The target was an acyl-CoA thioesterase from Nocardiaceae, or possibly one domain of it. The site combined a helix, exposed strands and the end of the chain, and the binder was a nanobody.

Target sequence: MTLSHRPTRAGSIVTETHVPAYLALELATTAFAEALPDLTGGMFEGEDVVIAHLEASFGRELLVGDVDVDVALRKIGRTSLEIEVTIEQTDHPAGPIRFRFVLVHVVNGRSATIPSELREVLEKLVN

Starting nanobody: QVQLVESGGGLVQAGGSLRLSCAVSGRTVGSLAMGWFRQAPGKEREFVATINGDGSRTLYADSVKGRFTISRDTAKNMVFLQMNSLKIEDTALYYCAVSKRIGLLGAGKEEQYVYWGQGTQVTVSS

Predicted starting complex, target first:
């Protein structure tokens, strides 16, 4: 995957060589959304969850360029999944950037338990 | 239920080539990383190669770098191992496996893999 610039919604570009933190977050959310069907055996897609919590740290600005992205399931709660997205830049002096997402299963706008069939699949994938 | 079936093993002379295939059935694993491991008689199973979900990144054990190439066909749910310049030391049972991860973090460790095939034998003779 590649980190790149695009104009903001207002049409501006922040810098030519450094990527704003919000574009790294966009990449991270795209990565887990694309992975979610495969992680859940096709039982969940993006509309089945909402983000209830997000942690990230940005020790320095990210650079435009190629990145290695990893998505891993870390924890399964009663109604929630904890997913970690790791973004690394090749030959970059800083270590990886990690996003931790807590996703809550929602049905009709309310949190709902993780179905037992899905829980069985997910337990095999926890890192 | 996920099943992995390896094929393409056999007997080959040192210096020769083989191409292993692994077909995955049961469910889509298209964005999960996939890899190859091998086990020689009397030894522990060891990492050979892995490829990430979209095929853009690969990782190889030092002993096979430059000789082996991993690739995948996501549409057909298959992964391949092209083995060139085979050595007697490459004789082993070769397993394909599906990772718990999209990417290659921890890819050399068996515990990173959730589904395993039964293996295909590669025998390299002098």
């Amino acid at each position: 995957m590649t980190l790149s610039h695009r104009p903001t919604r207002a049409g501006s570009i922040v810098t030519e060589t450094h990527v704003p933190a919000y574009l790294a977050l966009e990449l991270a959310t795209t990565a887990f959304a694309e992975a979610l069907p495969d992680l859940t055996g096709g039982m969940f897609e993006g509309e089945d969850v909402v983000i209830a919590h997000l942690e990230a740290s940005f020790g320095r600005e990210l650079l435009v360029g190629d990145v290695d992205v990893d998505v891993a399931l870390r924890k399964i709660g009663r109604t929630s999944l904890e997913i970690e997205v790791t973004i690394e830049q090749t030959d970059h002096p800083a270590g990886p950037i990690r996003f931790r997402f807590v996703l809550v299963h929602v049905v009709n706008g309310r949190s709902a338990t993780i179905p037992s069939e899905l829980r069985e699949v997910l337990e095999k994938l926890v890192n | 239920q996920v099943q992995l079936v390896e094929s393409g093993g056999g007997l080959v002379q040192a210096g020769g080539s083989l191409r292993l295939s692994c077909a995955v059935s049961g469910r889509t694993v298209g964005s999960l990383a996939m890899g190859w491991f091998r086990q020689a008689p009397g030894k522990e199973r060891e990492f050979v190669a892995t490829i990430n979900g979209d095929g853009s990144r690969t990782l190889y054990a030092d002993s096979v770098k430059g000789r082996f190439t991993i690739s995948r066909d996501t549409a057909k749910n298959m992964v391949f191992l092209q083995m060139n310049s085979l050595k007697i030391e490459d004789t082993a049972l070769y397993y394909c496996a599906v990772s718990k991860r999209i990417g290659l973090l921890g890819a050399g460790k068996e515990e990173q893999y959730v589904y395993w095939g039964q293996g295909t034998q590669v025998t390299v003779s002098s």

All structures and effects on binding described here came from computation, not from experiment. Numbering is sequential along each chain rather than by an antibody scheme. Each step made replacements in the best nanobody so far, called the template, and was compared with it.

## Step 1: S31T/L105N

In CDR1, S31 hydrogen-bonded to target D38, while L105 in CDR3 rested against target D70. The variant came out ahead in the prediction and became the template. T31 kept the hydrogen bonds, and N105 only grazed D70. Removing a greasy side chain from beside a carboxylate may have helped, but neither replacement was tested alone.

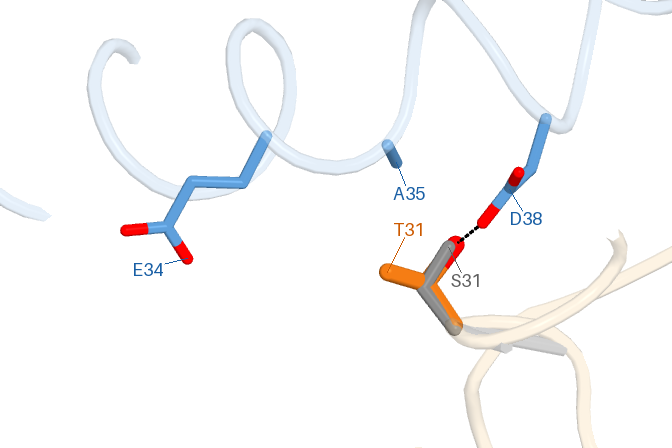
S31T beside target E34, A35 and D38, with the old side chain gray, the new one orange and target residues blue. Here and below, any dashes link polar atoms that lie close in one sampled model; a bond that most other predictions lack is treated as absent in the text.

## Step 2: R27M/I102H

R27 in CDR1 hydrogen-bonded to the backbone of target G41. I102 in CDR3 touched target A35 and V71 and paired backbones with V71. This pair underperformed badly in silico, yielding no reliable model of the complex. Methionine lacks a side-chain donor, and a polar ring may have suited the nonpolar patch poorly.

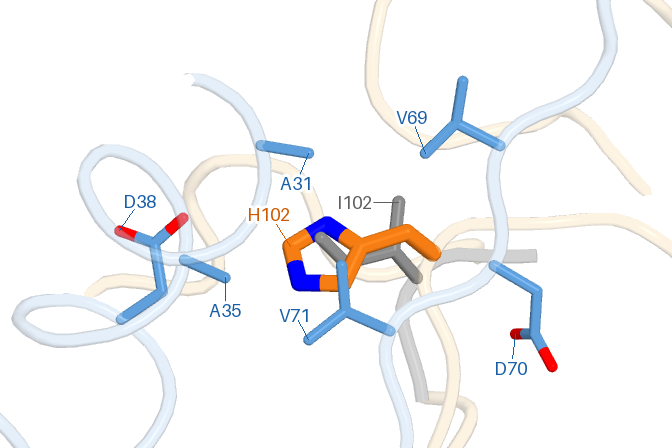
I102H near target A35, D38 and V71.

## Step 3: R57N/R101K

Both arginines formed salt bridges, R57 in CDR2 with target D68 and R101 in CDR3 with target D70. The prediction put the variant far behind, with its placement uncertain. Asparagine gave up the charge, while lysine kept it without arginine's broad hydrogen-bonding group. Either could have mattered.

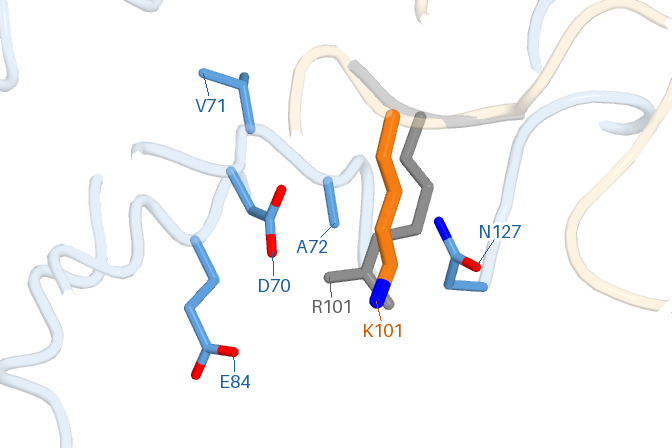
R101K near target D70, A72 and E84.

## Step 4: R27G/R57G/R101M/G103R

The three arginines contacted target G41, D68 and D70, respectively, and the backbone of G103 in CDR3 hydrogen-bonded to D70. The design came out far behind in the prediction and could not be placed reliably. Losing the salt bridges was a plausible cause, as was crowding at position 103.

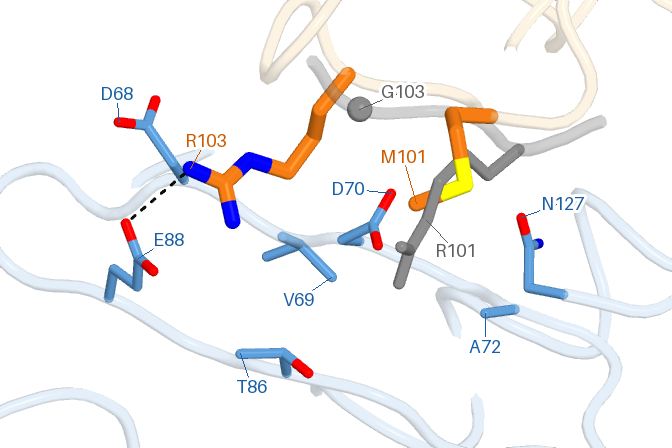
R101M and G103R near target D68, D70 and A72.

## Step 5: G103S/N105H

G103 met target D70 through its backbone, and N105 brushed the same residue. The variant performed about level in silico, so the template stayed. S103 added a hydrogen bond to D70, H105 remained peripheral, and the binder's K100 gained a hydrogen bond to the backbone of target K124. However, I102 lost its backbone pairing with target V71, so gains and losses may have cancelled.

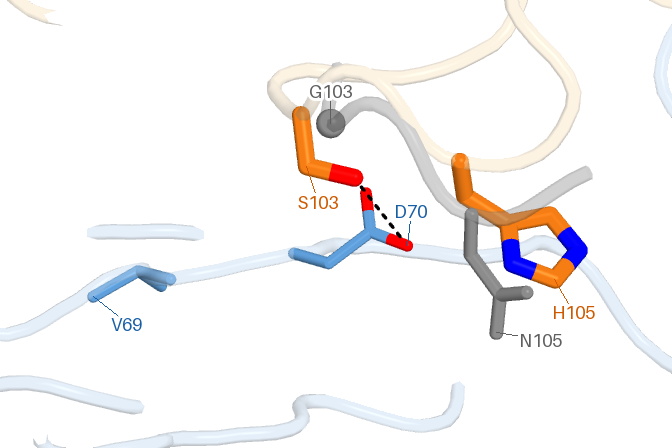
G103S and N105H beside target V69 and D70.

## Step 6: L32G/R101V

L32 in CDR1 lightly touched target D38 and L39, while R101 lay across target D70 and A72. The result fell far behind in the prediction, without a dependable binding position. Valine could not replace the salt bridge to D70, and glycine may have loosened CDR1.

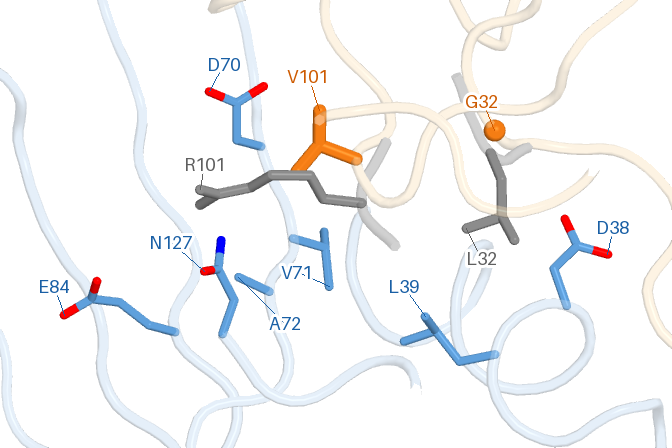
R101V and L32G near target D38, L39, D70 and A72.

## Step 7: G103A/V114S

G103 supplied a backbone hydrogen bond to target D70, and V114 in CDR3 leaned on target K124 and L125. In silico, the variant underperformed heavily and its placement was unresolved. A methyl group may have disturbed the loop at 103, or serine may have been too small and polar to cover L125.

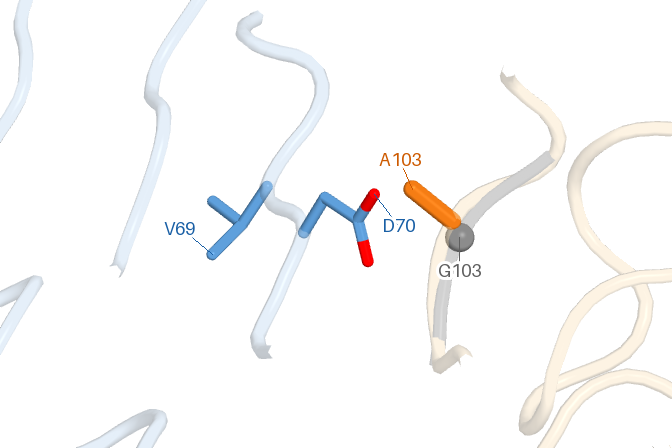
G103A, laid onto the earlier design's pose, beside target V69 and D70.

## Step 8: R27N/T28S

In CDR1, R27 lay against target G41 and bonded to its backbone, while T28 hydrogen-bonded to target D38. The pair outperformed the template in silico and was carried forward. N27 and S28 kept those hydrogen bonds, and the binder's R101 gained a salt bridge to target E84. A small shift in the binder's seating may explain the gain.

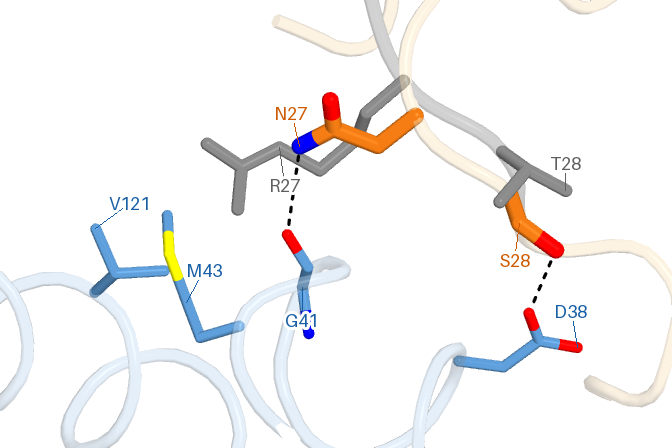
R27N and T28S near target D38 and G41.

## Step 9: S28E/T31N/R57D/R101N

S28 and T31 hydrogen-bonded to target D38. R57 paired with target D68, and R101 with target D70 and E84. This combination came out far behind in the prediction, with no trustworthy complex. Placing carboxylates opposite D38 and D68 while removing positive charges probably turned attraction into repulsion.

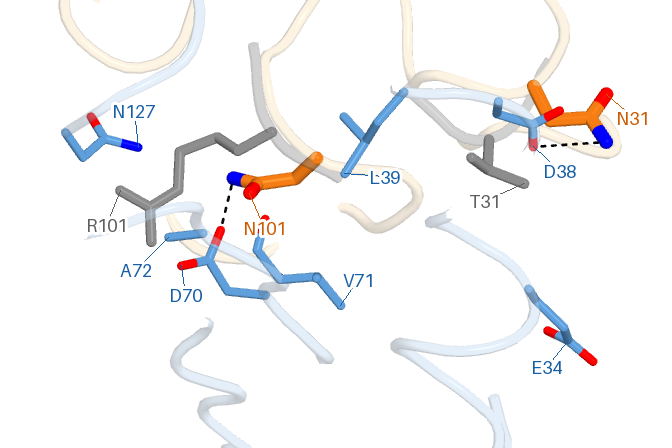
R101N and T31N near target D38, D70 and A72.

## Step 10: G103S

G103, hydrogen-bonded through its backbone to target D70, was replaced alone this time. The variant underperformed by a wide margin in silico. Serine again added a hydrogen bond to D70, and I102 again lost its backbone pairing with target V71. The bonds from R101 to target E84 and from the binder's Q112 to target N127 also disappeared. A side chain here apparently displaced the loop, a cost that may have been offset in step 5.

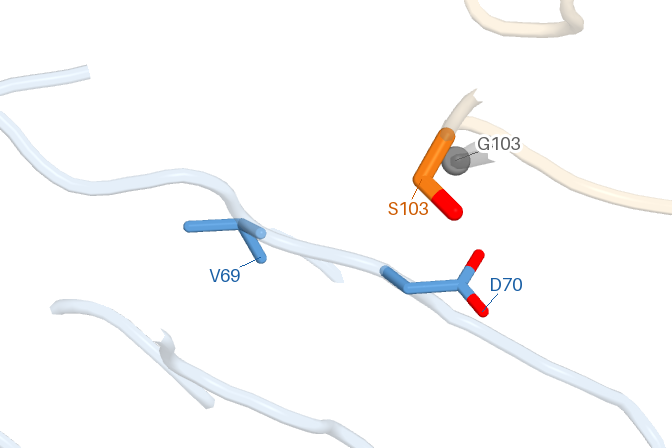
G103S beside target V69 and D70.

## Step 11: N105T

N105 made only glancing contact with target D70. Threonine came out roughly even in the prediction and was not kept. Its hydroxyl hydrogen-bonded to D70, but such a bond may gain little over those both groups can make with water.

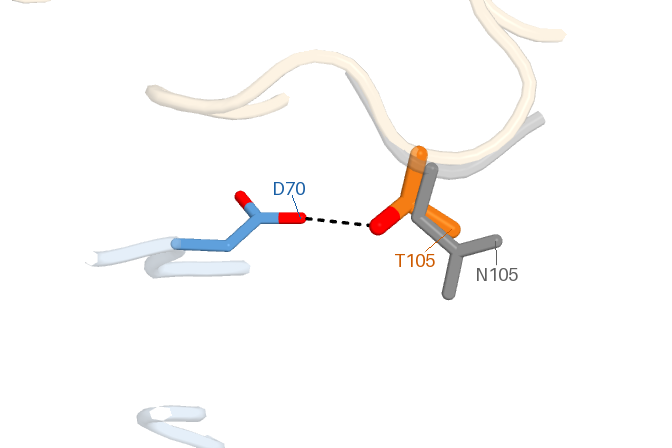
N105T beside target D70.

## Step 12: S28N/R57E

S28 hydrogen-bonded to target D38, and R57 formed its salt bridge with target D68. The prediction left this variant far behind, with no settled orientation. Glutamate facing D68 was the likelier culprit, although the larger residue at 28 could have contributed.

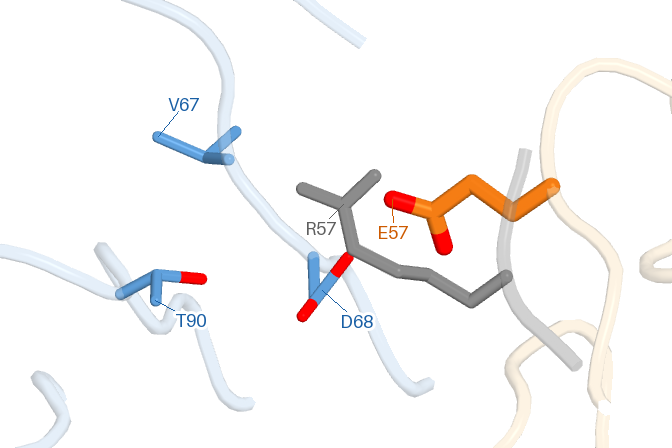
R57E near target V67, D68 and T90.

## Step 13: S28R/R101W/L104P/Y115E

S28 bonded to target D38, and R101 to target D70, E84 and N127. Elsewhere in CDR3, L104 skimmed D70 and Y115 rested on target L125. The set underperformed severely in silico and gave no credible complex. Tryptophan could not form salt bridges, proline constrained the loop, and glutamate put charge beside a leucine, so several causes were possible.

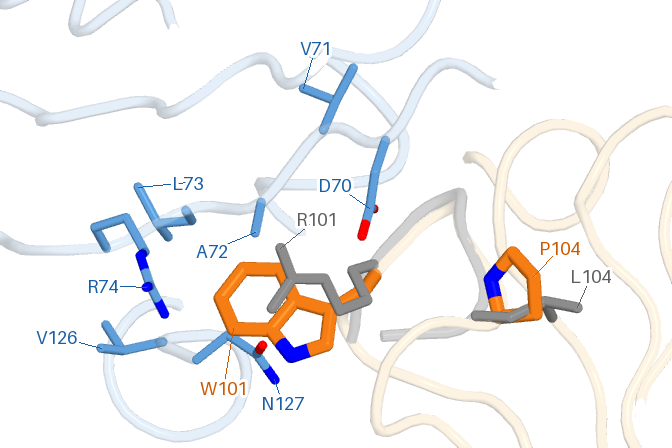
R101W and L104P, laid onto the earlier design's pose, near target D70, A72 and R74.

## Step 14: L32I/R57W

L32 sat against target D38, and R57 paired with target D68. The variant finished far behind in the prediction, its position on the target uncertain. Since leucine to isoleucine is a modest change, suspicion fell mainly on the bulky, uncharged ring at 57.

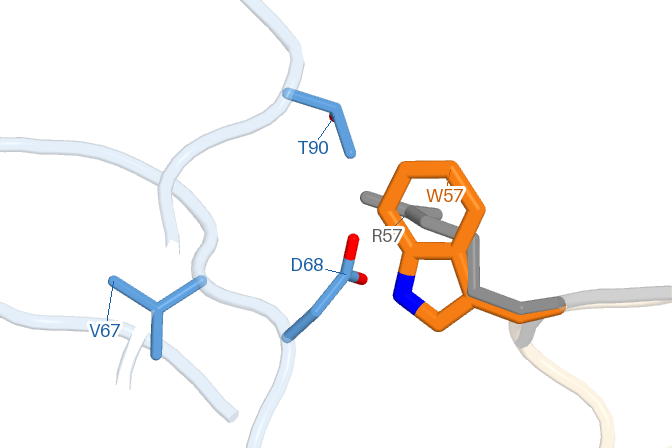
R57W, laid onto the earlier design's pose, near target V67, D68 and T90.

## Step 15: S28P/L32R/I102F/G103S

S28 and L32 contacted target D38, I102 touched target A35 and V71, and G103 bonded to target D70. Together the replacements greatly underperformed in silico, leaving no reliable placement. Proline removed a hydroxyl, phenylalanine may have overfilled its patch, and S103 had already proved costly alone.

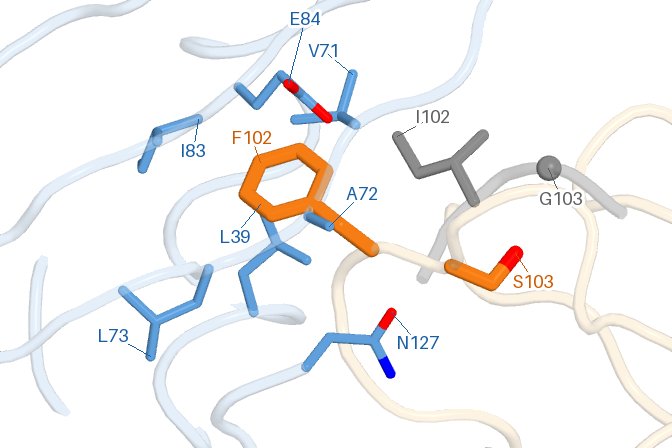
I102F and G103S, laid onto the earlier design's pose, near target L39, V71 and A72.

## Step 16: S28T/N105L

S28 hydrogen-bonded to target D38, and N105 lay just within reach of target D70. Restoring both starting residues put the design far behind in the prediction. T28 kept the hydrogen bond and L105 stayed peripheral, but R101 lost its salt bridge to target E84. These small contact changes did not fully explain so large a drop.

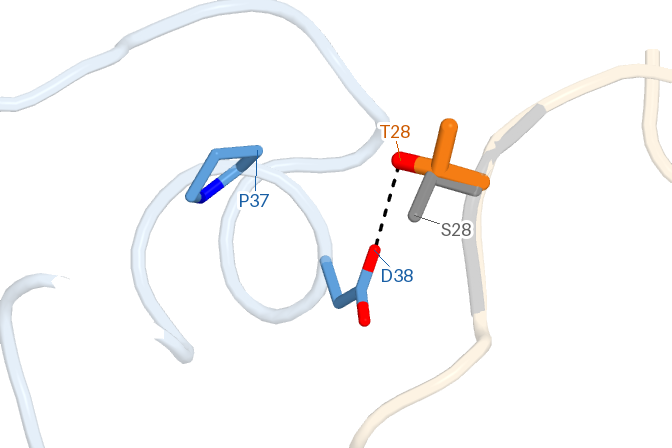
S28T beside target P37 and D38.

## Step 17: I102V

I102 touched target A35 and V71 and paired backbones with V71. Valine outperformed it in silico, giving a new template. V102 lost the A35 contact but kept those with V71, and its backbone gained a hydrogen bond to target D70. The shorter nonpolar side chain probably let the loop settle closer to the strand.

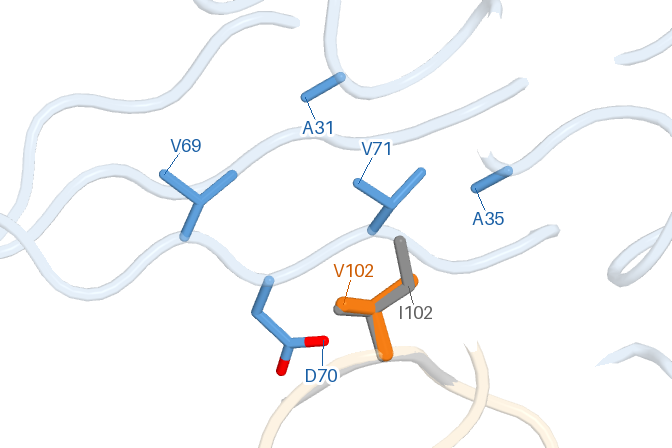
I102V near target A35, D70 and V71.

## Step 18: N27R/G30S/D54S/N105R

In CDR1, N27 bonded to the backbone of target G41, and the backbone of G30 bonded to target D38. D54 in CDR2 grazed target M1, and N105 now hydrogen-bonded to target D70. The variant came out ahead in the prediction and was kept.

R27 retained the G41 bond and reached target G42, S30 kept the backbone bond, and S54 made no lasting contact. R105 formed a salt bridge with target E84, despite the nearby positive charge of target R98. The binder's K100 gained a backbone hydrogen bond to target N127, while S28 lost its bond to D38 and R101 its bond to N127. Added positive charge plausibly suited this acidic site, though no replacement could be credited alone.

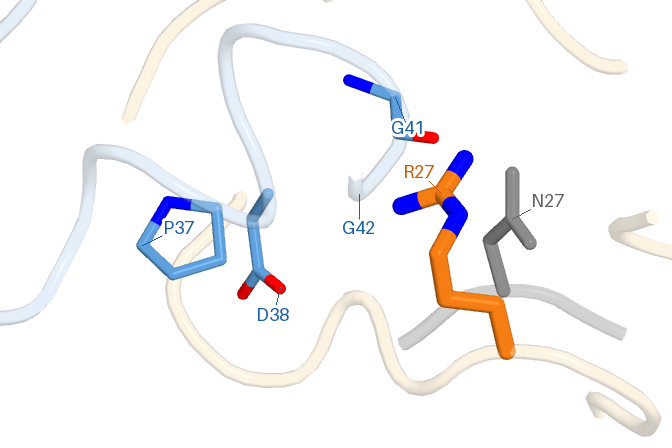
N27R near target D38, G41 and G42.

## What the predictions favored

The step 18 design was the best overall. It differed from the start by T28S/G30S/S31T/D54S/I102V/L105R and came out far ahead of it in the prediction, with a confidently modelled interface.

Final nanobody: QVQLVESGGGLVQAGGSLRLSCAVSGRSVSTLAMGWFRQAPGKEREFVATINGSGSRTLYADSVKGRFTISRDTAKNMVFLQMNSLKIEDTALYYCAVSKRVGLRGAGKEEQYVYWGQGTQVTVSS

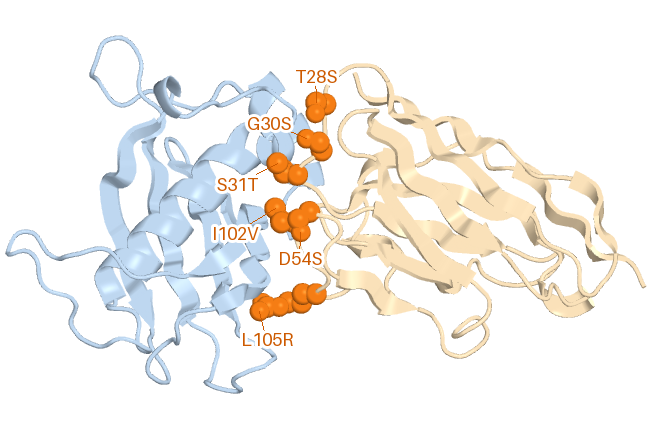
The whole final complex, with the target pale blue, the binder pale orange and side chains that differ from the start as orange spheres.

The predictions favored arginines at binder positions 57 and 101, facing target D68 and D70. Every variant that replaced either fell far behind, although each carried other changes too. In CDR3, they favored a compact nonpolar residue at 102 against target V71 and glycine at 103, preserving backbone bonds to the strand.

Around this core, the best model had small hydroxyl-bearing residues in CDR1, with T31 bonding to target D38, and nonpolar V114 against target L125. Positions 27 and 105 were more permissive, with arginines ultimately reaching target G41 and E84.

The predictions argued against acidic residues opposite the target's aspartates, rings at 102, and a side chain at 103 whose extra hydrogen bond came at the expense of backbone pairing.